The target is a DUF1871 domain-containing protein from Bacteroidota, and the sequence used here may be just one domain of it. The binding site spans helices and adjoining loops, where many acidic side chains lie among aromatic and aliphatic ones.

Target sequence: MNEELIEKVKQILTEWNPLGDYASEVEDLNNYETEAIDILFYLNKKSSVERINKVMVEIVSDAFGLLDDFEDTLQYAEKIKKSLNE

The binder is a nanobody, with three binding loops called CDR1, CDR2 and CDR3.

Starting sequence: QVQLVESGGGSVQAGGSLRLSCAASGTTSGIRTVGWFRQAPGKEREGVAALIIRFGSTYYADSVKGRFTVSLDNAKNTVYLQMNSLKPEDTALYYCAARVLTPVSPDVKRTTEYWGQGTQVTVSA

In silico complex, binder last:
Amino acid sequence: MNEELIEKVKQILTEWNPLGDYASEVEDLNNYETEAIDILFYLNKKSSVERINKVMVEIVSDAFGLLDDFEDTLQYAEKIKKSLNE
Amino acid sequence: QVQLVESGGGSVQAGGSLRLSCAASGTTSGIRTVGWFRQAPGKEREGVAALIIRFGSTYYADSVKGRFTVSLDNAKNTVYLQMNSLKPEDTALYYCAARVLTPVSPDVKRTTEYWGQGTQVTVSA
């Protein structure tokens, strides 16, 4: 797994911050590192923005037991797409 | 606590098929995701397939797409990995893993991961 790519996705997930204020209650969240690694496992350079968004939302909502009704997530999937092609 | 027991491993010639099983027991109501992983000698453990139960979504590593299928039998709390068109490079110790949602504070939950002991798959040329 590419460590530089993991750090980029951690930054994107932290920018999104799906846990909001509750993020501080998760011990060892480490900028969503576990979720970043899981998301990247299912992606490659050919992954569409739509697929990236689906993977991102499903993995994060499942990791924390959240509803999958997040708003405006496509912008973060687009950033992940850009990172995959760098 | 969740216990996972893999079975169905063995030796097969290239082109053959095997079906791995992962039987879950214990507190299984909180299982959210089940995945298959493998580790070949001298290599890092890699993901093979995953099933996200809530969404019914399946995911596969590129190297196994079209050949492997993950599925769930809810009645038996058992997850399967059907492996078709096996190749020598599929030789590895195969593990199942489950992610279980647990509270980490009054307002926040997070999954934790449980692993089986693994089952060996050997594919000869």
């Amino acid at each position: 797994m590419n460590e530089e790519l993991i750090e980029k996705v951690k930054q994107i997930l932290t920018e999104w911050n799906p846990l909001g204020d509750y993020a501080s209650e998760v011990e060892d969240l480490n900028n969503y590192e576990t979720e970043a690694i899981d998301i990247l496992f299912y992606l490659n350079k050919k992954s569409s923005v739509e697929r990236i968004n689906k993977v991102m939302v499903e993995i994060v909502s499942d990791a924390f037991g959240l509803l999958d009704d997040f708003e405006d997530t496509l912008q973060y999937a687009e950033k992940i797409k850009k990172s995959l092609n760098e | 606590q969740v216990q996972l027991v893999e079975s169905g491993g063995g030796s097969v010639q290239a082109g053959g098929s095997l079906r791995l099983s992962c039987a879950a027991s214990g507190t299984t109501s909180g299982i959210r995701t089940v995945g298959w992983f493998r580790q070949a000698p001298g290599k890092e453990r890699e993901g093979v397939a995953a099933l996200i139960i809530r969404f019914g979504s399946t995911y596969y590593a590129d190297s196994v797409k079209g050949r492997f299928t993950v599925s769930l039998d809810n009645a038996k709390n058992t997850v399967y990995l059907q492996m078709n068109s096996l190749k020598p490079e599929d030789t590895a110790l195969y593990y199942c893993a489950a992610r279980v949602l647990t509270p980490v504070s009054p307002d926040v939950k997070r999954t934790t991961e449980y692993w089986g002991q693994g089952t060996q798959v050997t594919v000869s040329a």

Residues are numbered sequentially along each chain, not by an antibody convention. Every complex described is a computer model, and every binding outcome is a prediction rather than a measurement. Each design is built on the reference, the best design so far, and compared with it. Mutations are always in the binder.

## S57I + L101G

In CDR2, Ser57 hydrogen-bonds to the target's Glu58, while Leu101 in CDR3 rests against the target's Phe64 and Gly65. Imagine a binder that differs from the reference only by S57I + L101G. How would its affinity compare?

Its predicted affinity is far lower, and the model cannot place it reliably on the target. Isoleucine has no hydroxyl and glycine no side chain to pack, so either mutation could be responsible.

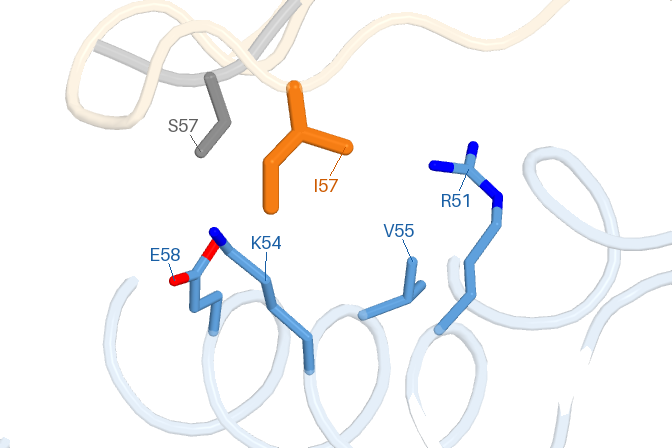
S57I is shown with target residues Arg51, Lys54, Val55 and Glu58, with the old side chain in gray, the new one in orange and the target's residues in blue. Here and below, any dashes link polar atoms that lie close in one sampled model; the text goes by what most predictions agree on, which may be fewer bonds.

## S105D

Ser105 in CDR3 lies against the target's Glu25 and hydrogen-bonds to it. Is the S105D design a stronger or weaker binder than the reference?

Much weaker, the prediction says, with no dependable binding position. Aspartate probably replaces a hydrogen-bond donor with a negative charge that repels Glu25.

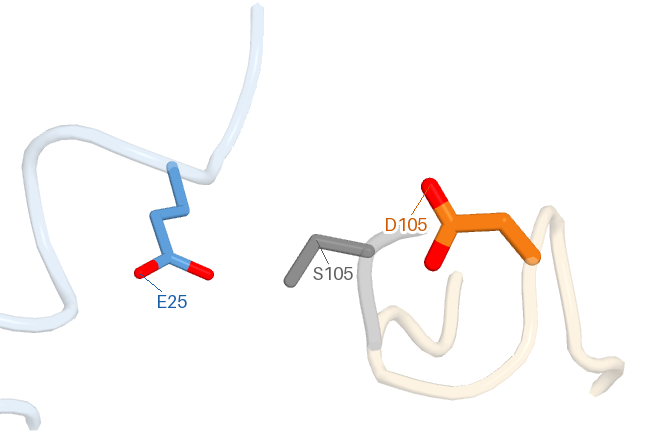
S105D, laid onto the earlier design's pose, is shown beside the target's Glu25.

## R110M

Arg110 in CDR3 touches the target's Val26 and Phe64 and forms a salt bridge with its Glu35. Would R110M make the binder better?

Probably not; it looks far worse, and its modeled placement is uncertain. Methionine can imitate arginine's greasy stem but not its charged tip, which suggests that the pairing with Glu35 matters.

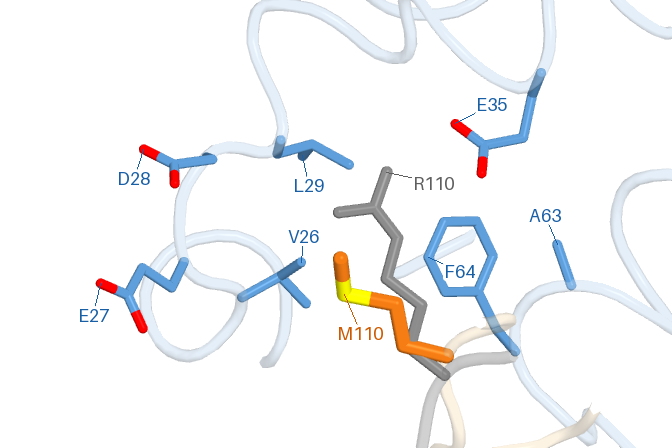
R110M is shown among target residues including Val26, Leu29, Glu35 and Phe64.

## F55L + R99Y

Phe55 in CDR2 leans on the target's Glu58 and Asp68, and Arg99 in CDR3 makes a salt bridge with its Asp38. Might F55L + R99Y make this a weaker binder?

Yes, a far weaker one by prediction, with no trustworthy complex to inspect. Leucine gives up a broad, flat ring and tyrosine gives up a positive charge. Either loss could explain the result.

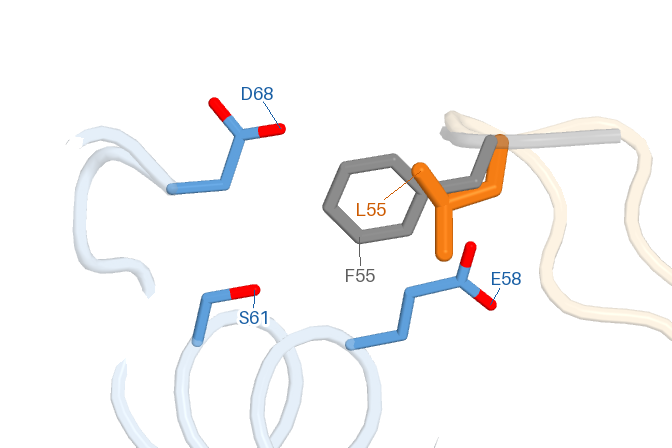
F55L, laid onto the earlier design's pose, is shown with the target's Glu58, Ser61 and Asp68.

## Y59V + R99H

Tyr59 in CDR2 nestles against the target's Tyr42, Arg51 and Val55 and hydrogen-bonds to its Glu58. Arg99 pairs with the target's Asp38. Does Y59V + R99H undermine what the reference already does well?

Yes, severely, according to the model, which settles on no convincing arrangement. Valine is probably too short to span tyrosine's contacts, and histidine, mostly neutral, is a poor partner for a salt bridge. Their effects cannot be separated here.

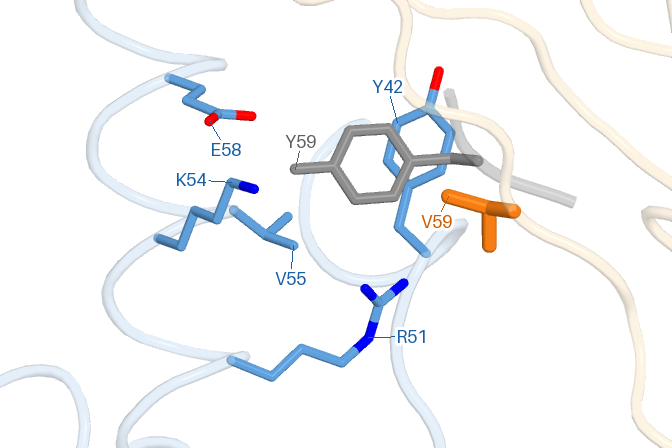
Y59V is shown with the target's Tyr42, Arg51, Lys54, Val55 and Glu58.

## Y59F + T111A

Tyr59 uses both its ring and its hydroxyl at the interface. Thr111 in CDR3 touches the target's Ala63, and their backbones share a hydrogen bond. Would the Y59F + T111A design bind less well than the reference?

Yes, it is expected to bind less well, though the drop is smaller than in the earlier designs. Its position is again uncertain. Keeping the ring may limit the damage, while the missing tyrosine hydroxyl or the trimmed side chain at 111 may account for the cost.

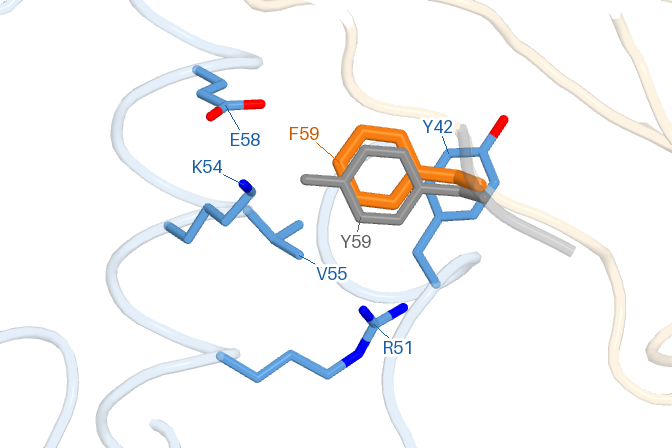
Y59F is shown with the target's Tyr42, Arg51, Lys54, Val55 and Glu58.

## F55H + D107W

Phe55 covers the target's Glu58 and Asp68. Asp107 in CDR3 touches the target's Tyr22 and sits near the like charge of its Glu25. Picture the reference with F55H + D107W. What happens to its affinity?

The computed affinity falls sharply, and no reliable fit emerges. Tryptophan removes an awkward charge but may be too bulky, while histidine is smaller and more polar than phenylalanine. Either could be at fault.

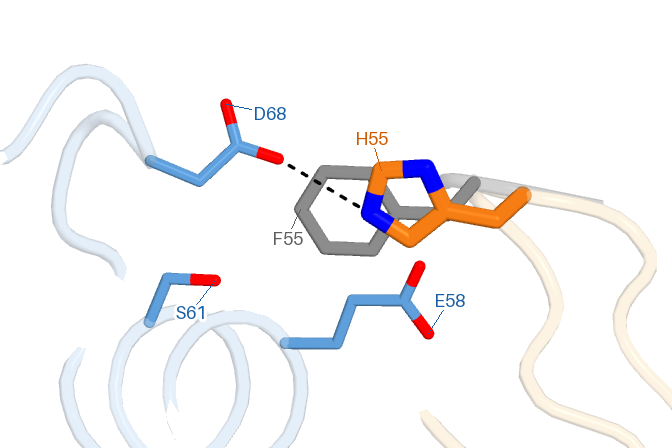
F55H is shown with the target's Glu58, Ser61 and Asp68.

## S57G + L101D

Ser57 offers its hydroxyl to the target's Glu58, and Leu101 lies over the target's Phe64 and Gly65. Is the S57G + L101D design stronger or weaker than the reference?

It is predicted to be far weaker, and the model cannot say where it sits. Glycine drops a hydrogen bond, while aspartate brings negative charge to a nonpolar patch on an acidic surface. The latter seems the harsher change, though this pair cannot prove it.

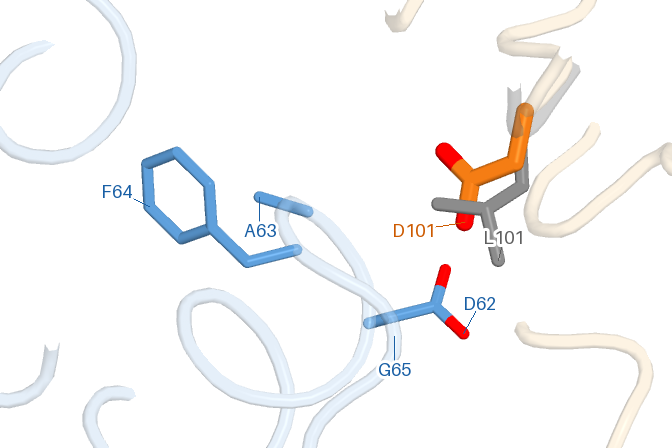
L101D, laid onto the earlier design's pose, is shown with the target's Asp62, Ala63, Phe64 and Gly65.

## T33R + T102V

Thr33 in CDR1 hydrogen-bonds to the target's Asp62, whereas Thr102 in CDR3 has no lasting contact with the target. Would T33R + T102V improve the binder?

Probably, yes: it is predicted to bind better and becomes the reference. Arg33 reaches the target's Asp38, lying against it and forming a salt bridge, while Val102 still makes no consistent contact. Elsewhere, the binder's Arg54 and Phe55 pick up the target's Ser61, and Arg110 meets its Leu29. The new charge pair is a plausible cause, although an indirect contribution from valine remains possible.

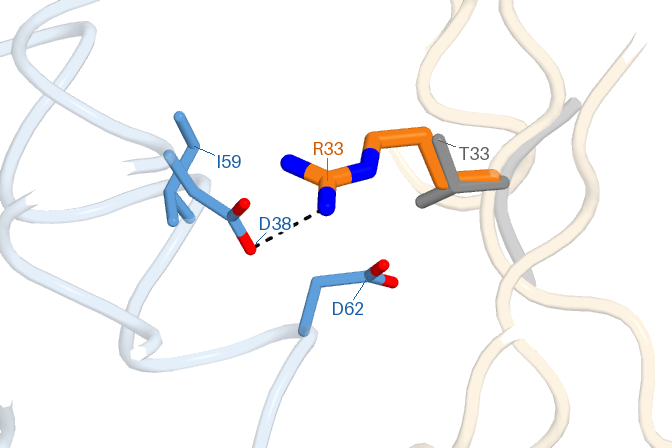
T33R is shown with the target's Asp38, Ile59 and Asp62.

## R32W + Y59D

Arg32 in CDR1 touches the target's Asp62 and forms a salt bridge with it. Tyr59 still contacts the target's Tyr42, Arg51, Val55 and Glu58. You might wonder whether R32W + Y59D weakens binding.

It does, greatly, in the prediction, and the complex is too uncertain to read. Tryptophan removes a positive charge and adds bulk, while aspartate discards the ring at 59 and may repel Glu58. The blame could lie with either or both.

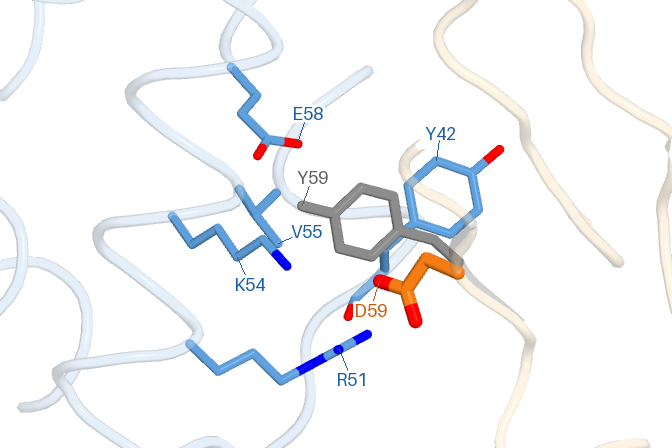
Y59D, laid onto the earlier design's pose, is shown with the target's Tyr42, Arg51, Lys54, Val55 and Glu58.

## S57L + R110L

Ser57 bonds to the target's Glu58. Arg110 now touches the target's Val26, Leu29 and Phe64 while pairing with its Glu35. Does S57L + R110L undercut the reference?

Yes, predicted binding is far worse, with no credible placement. Like methionine before it, leucine at 110 cannot pair with Glu35, which may be explanation enough. Leucine at 57 could also crowd its surroundings.

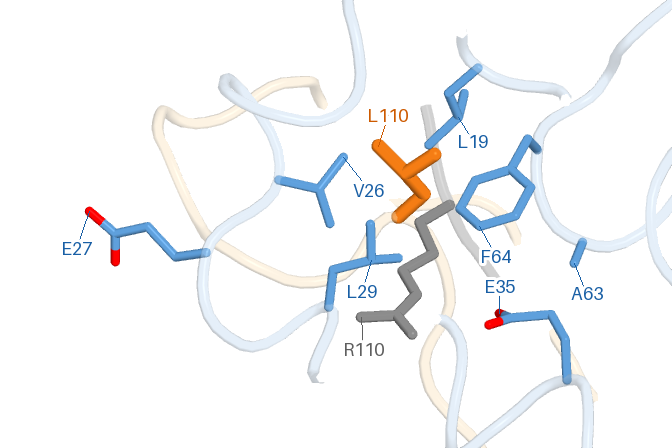
R110L, laid onto the earlier design's pose, is shown among target residues including Val26, Leu29, Glu35 and Phe64.

## I52L + S57G

Ile52 in CDR2 sits against the target's Glu58 and Asp62, and Ser57 hydrogen-bonds to that same glutamate. Would the I52L + S57G design bind less well than the reference?

No, it is modeled to bind about as well, and the reference stays. Leu52 only grazes its two neighbors, and Gly57 has no persistent contact. The target's Asp62 trades its salt bridge with Arg32 for one with Arg54 and also meets Phe55. The binder's Val108 loses touch with the target's Val26, and its framework Lys65 no longer sits near the like-charged Arg51 of the target.

These shifts may offset one another. The serine's hydrogen bond seems dispensable here, which casts more suspicion on L101D in the earlier pair.

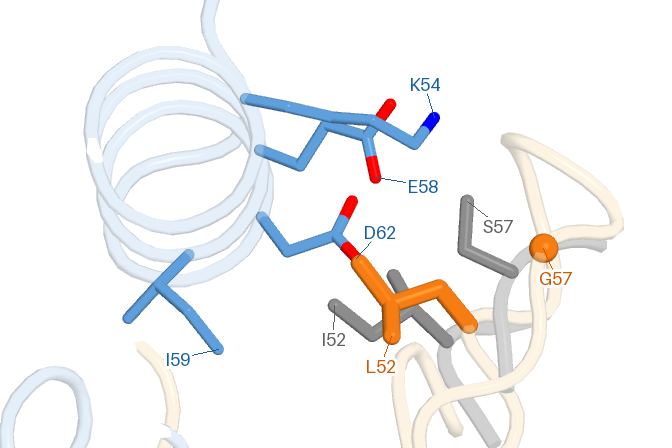
I52L + S57G is shown with the target's Lys54, Glu58, Ile59 and Asp62.

## I52F

In the reference, Ile52 still contacts the target's Glu58 and Asp62. Suppose the only difference is I52F. How would the affinity compare?

The predicted affinity is much higher, and this design becomes the reference. Phe52 keeps contact with Glu58 and reaches the target's Tyr42 and Ile59. Its ring probably fills a partly hydrophobic space that isoleucine and leucine leave open.

The neighbors adjust as well. Arg33 gains a hydrogen bond to Tyr42 and keeps its salt bridge to Asp38, though it no longer lies against that residue. Arg54 takes over from Arg32 in the salt bridge with Asp62, and Phe55 shifts from the target's Ser61 to Asp62.

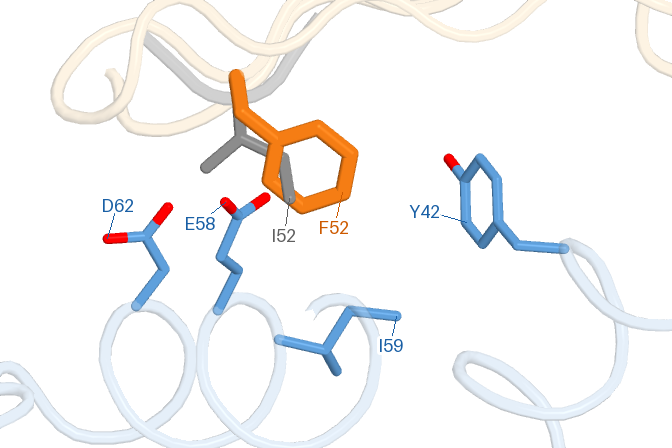
I52F is shown with the target's Tyr42, Glu58, Ile59 and Asp62.

## R99K + D107N

Arg99 pairs with the target's Asp38, while Asp107 touches the target's Tyr22, close to the negative Glu25. Is the R99K + D107N design a stronger or weaker binder?

Stronger, by prediction, so both mutations carry forward into a new reference. Lys99 preserves the salt bridge. Asn107 keeps the Tyr22 contact and now settles against Glu25, hydrogen-bonding to it through both side chain and backbone. Relief of charge repulsion is a likely reason, though lysine may contribute too.

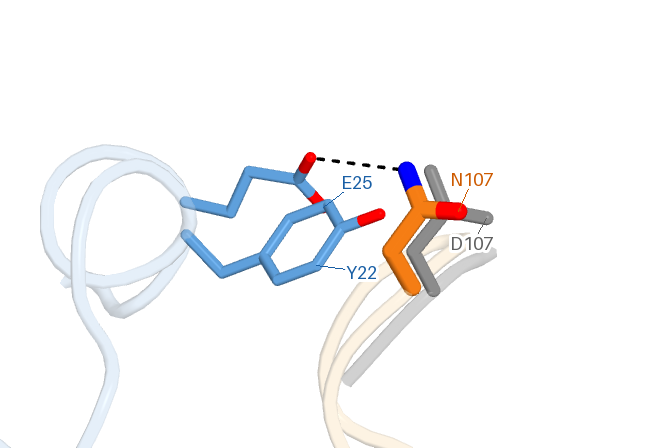
D107N is shown with the target's Tyr22 and Glu25.

## N107S

Asn107 touches the target's Tyr22 and Glu25 and hydrogen-bonds to the latter. Would N107S make the binder better?

Probably not; predicted binding looks unchanged, and asparagine stays. Ser107 retains the Tyr22 contact and the backbone hydrogen bond, but loses the other contacts with Glu25. Being small and uncharged may matter more here than making a side-chain hydrogen bond.

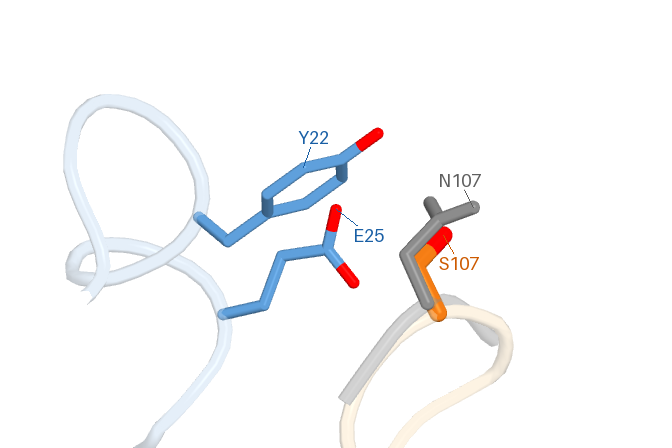
N107S is shown with the target's Tyr22 and Glu25.

## R33T

Arg33 forms a salt bridge with the target's Asp38, and R33T restores the starting residue. Might that make for a weaker binder?

Yes, it is predicted to be weaker, so arginine stays. Thr33 loses Asp38 and only brushes the target's Asp62. Phe55 regains contact with the target's Ser61, and Tyr59 recovers its hydrogen bond to Glu58, which the reference lacks, but these apparently do not compensate. With Val102 unchanged, this comparison shows that Arg33 itself helps in the model, probably through its reach and charge.

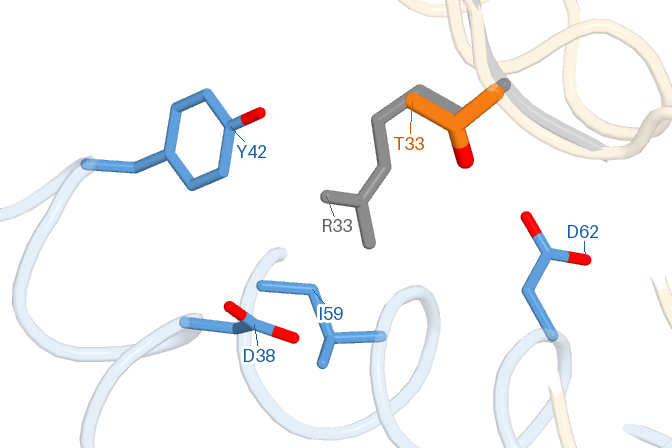
R33T is shown with the target's Asp38, Tyr42, Ile59 and Asp62.

## What the target wants

The best design carries T33R + I52F + R99K + T102V + D107N. It is predicted to bind far better than the starting nanobody, and its interface is modeled with confidence.

Final sequence: QVQLVESGGGSVQAGGSLRLSCAASGTTSGIRRVGWFRQAPGKEREGVAALFIRFGSTYYADSVKGRFTVSLDNAKNTVYLQMNSLKPEDTALYYCAAKVLVPVSPNVKRTTEYWGQGTQVTVSA

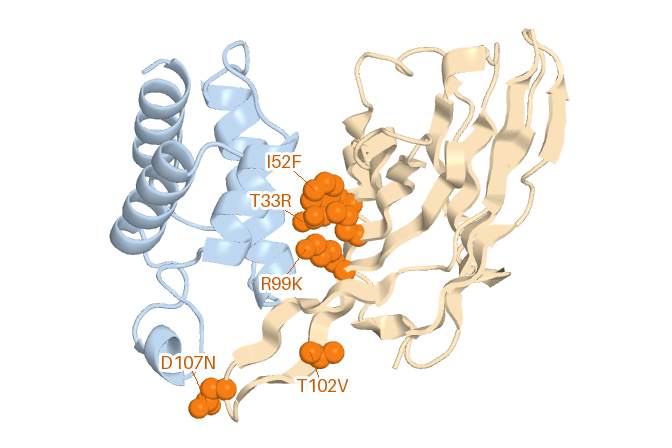
The whole final complex is shown with the target in pale blue, the binder in pale orange and the side chains that differ from the start as orange spheres.

The predictions favor long, positive side chains facing the target's acids. The binder's Arg33 and Lys99 pair with Asp38, Arg54 with Asp62, and Arg110 with Glu35. Single mutations support arginine at 33 and 110 directly.

They also favor an aromatic ring at binder position 52, against the target's Tyr42, Glu58 and Ile59. The binder's Phe55, Tyr59, Leu101 and Thr111 look worth keeping, although each is changed only alongside another mutation. Near the target's Glu25, small, neutral, polar residues fare best: serine at 105, and asparagine or serine at 107.

The models argue against placing negative charge beside the target's acids and against swapping Arg110 for a purely hydrophobic residue. More tentatively, they discourage bulk at 57 or 107, losing the positive charge at 99, and shrinking the side chains at 55, 59 or 101.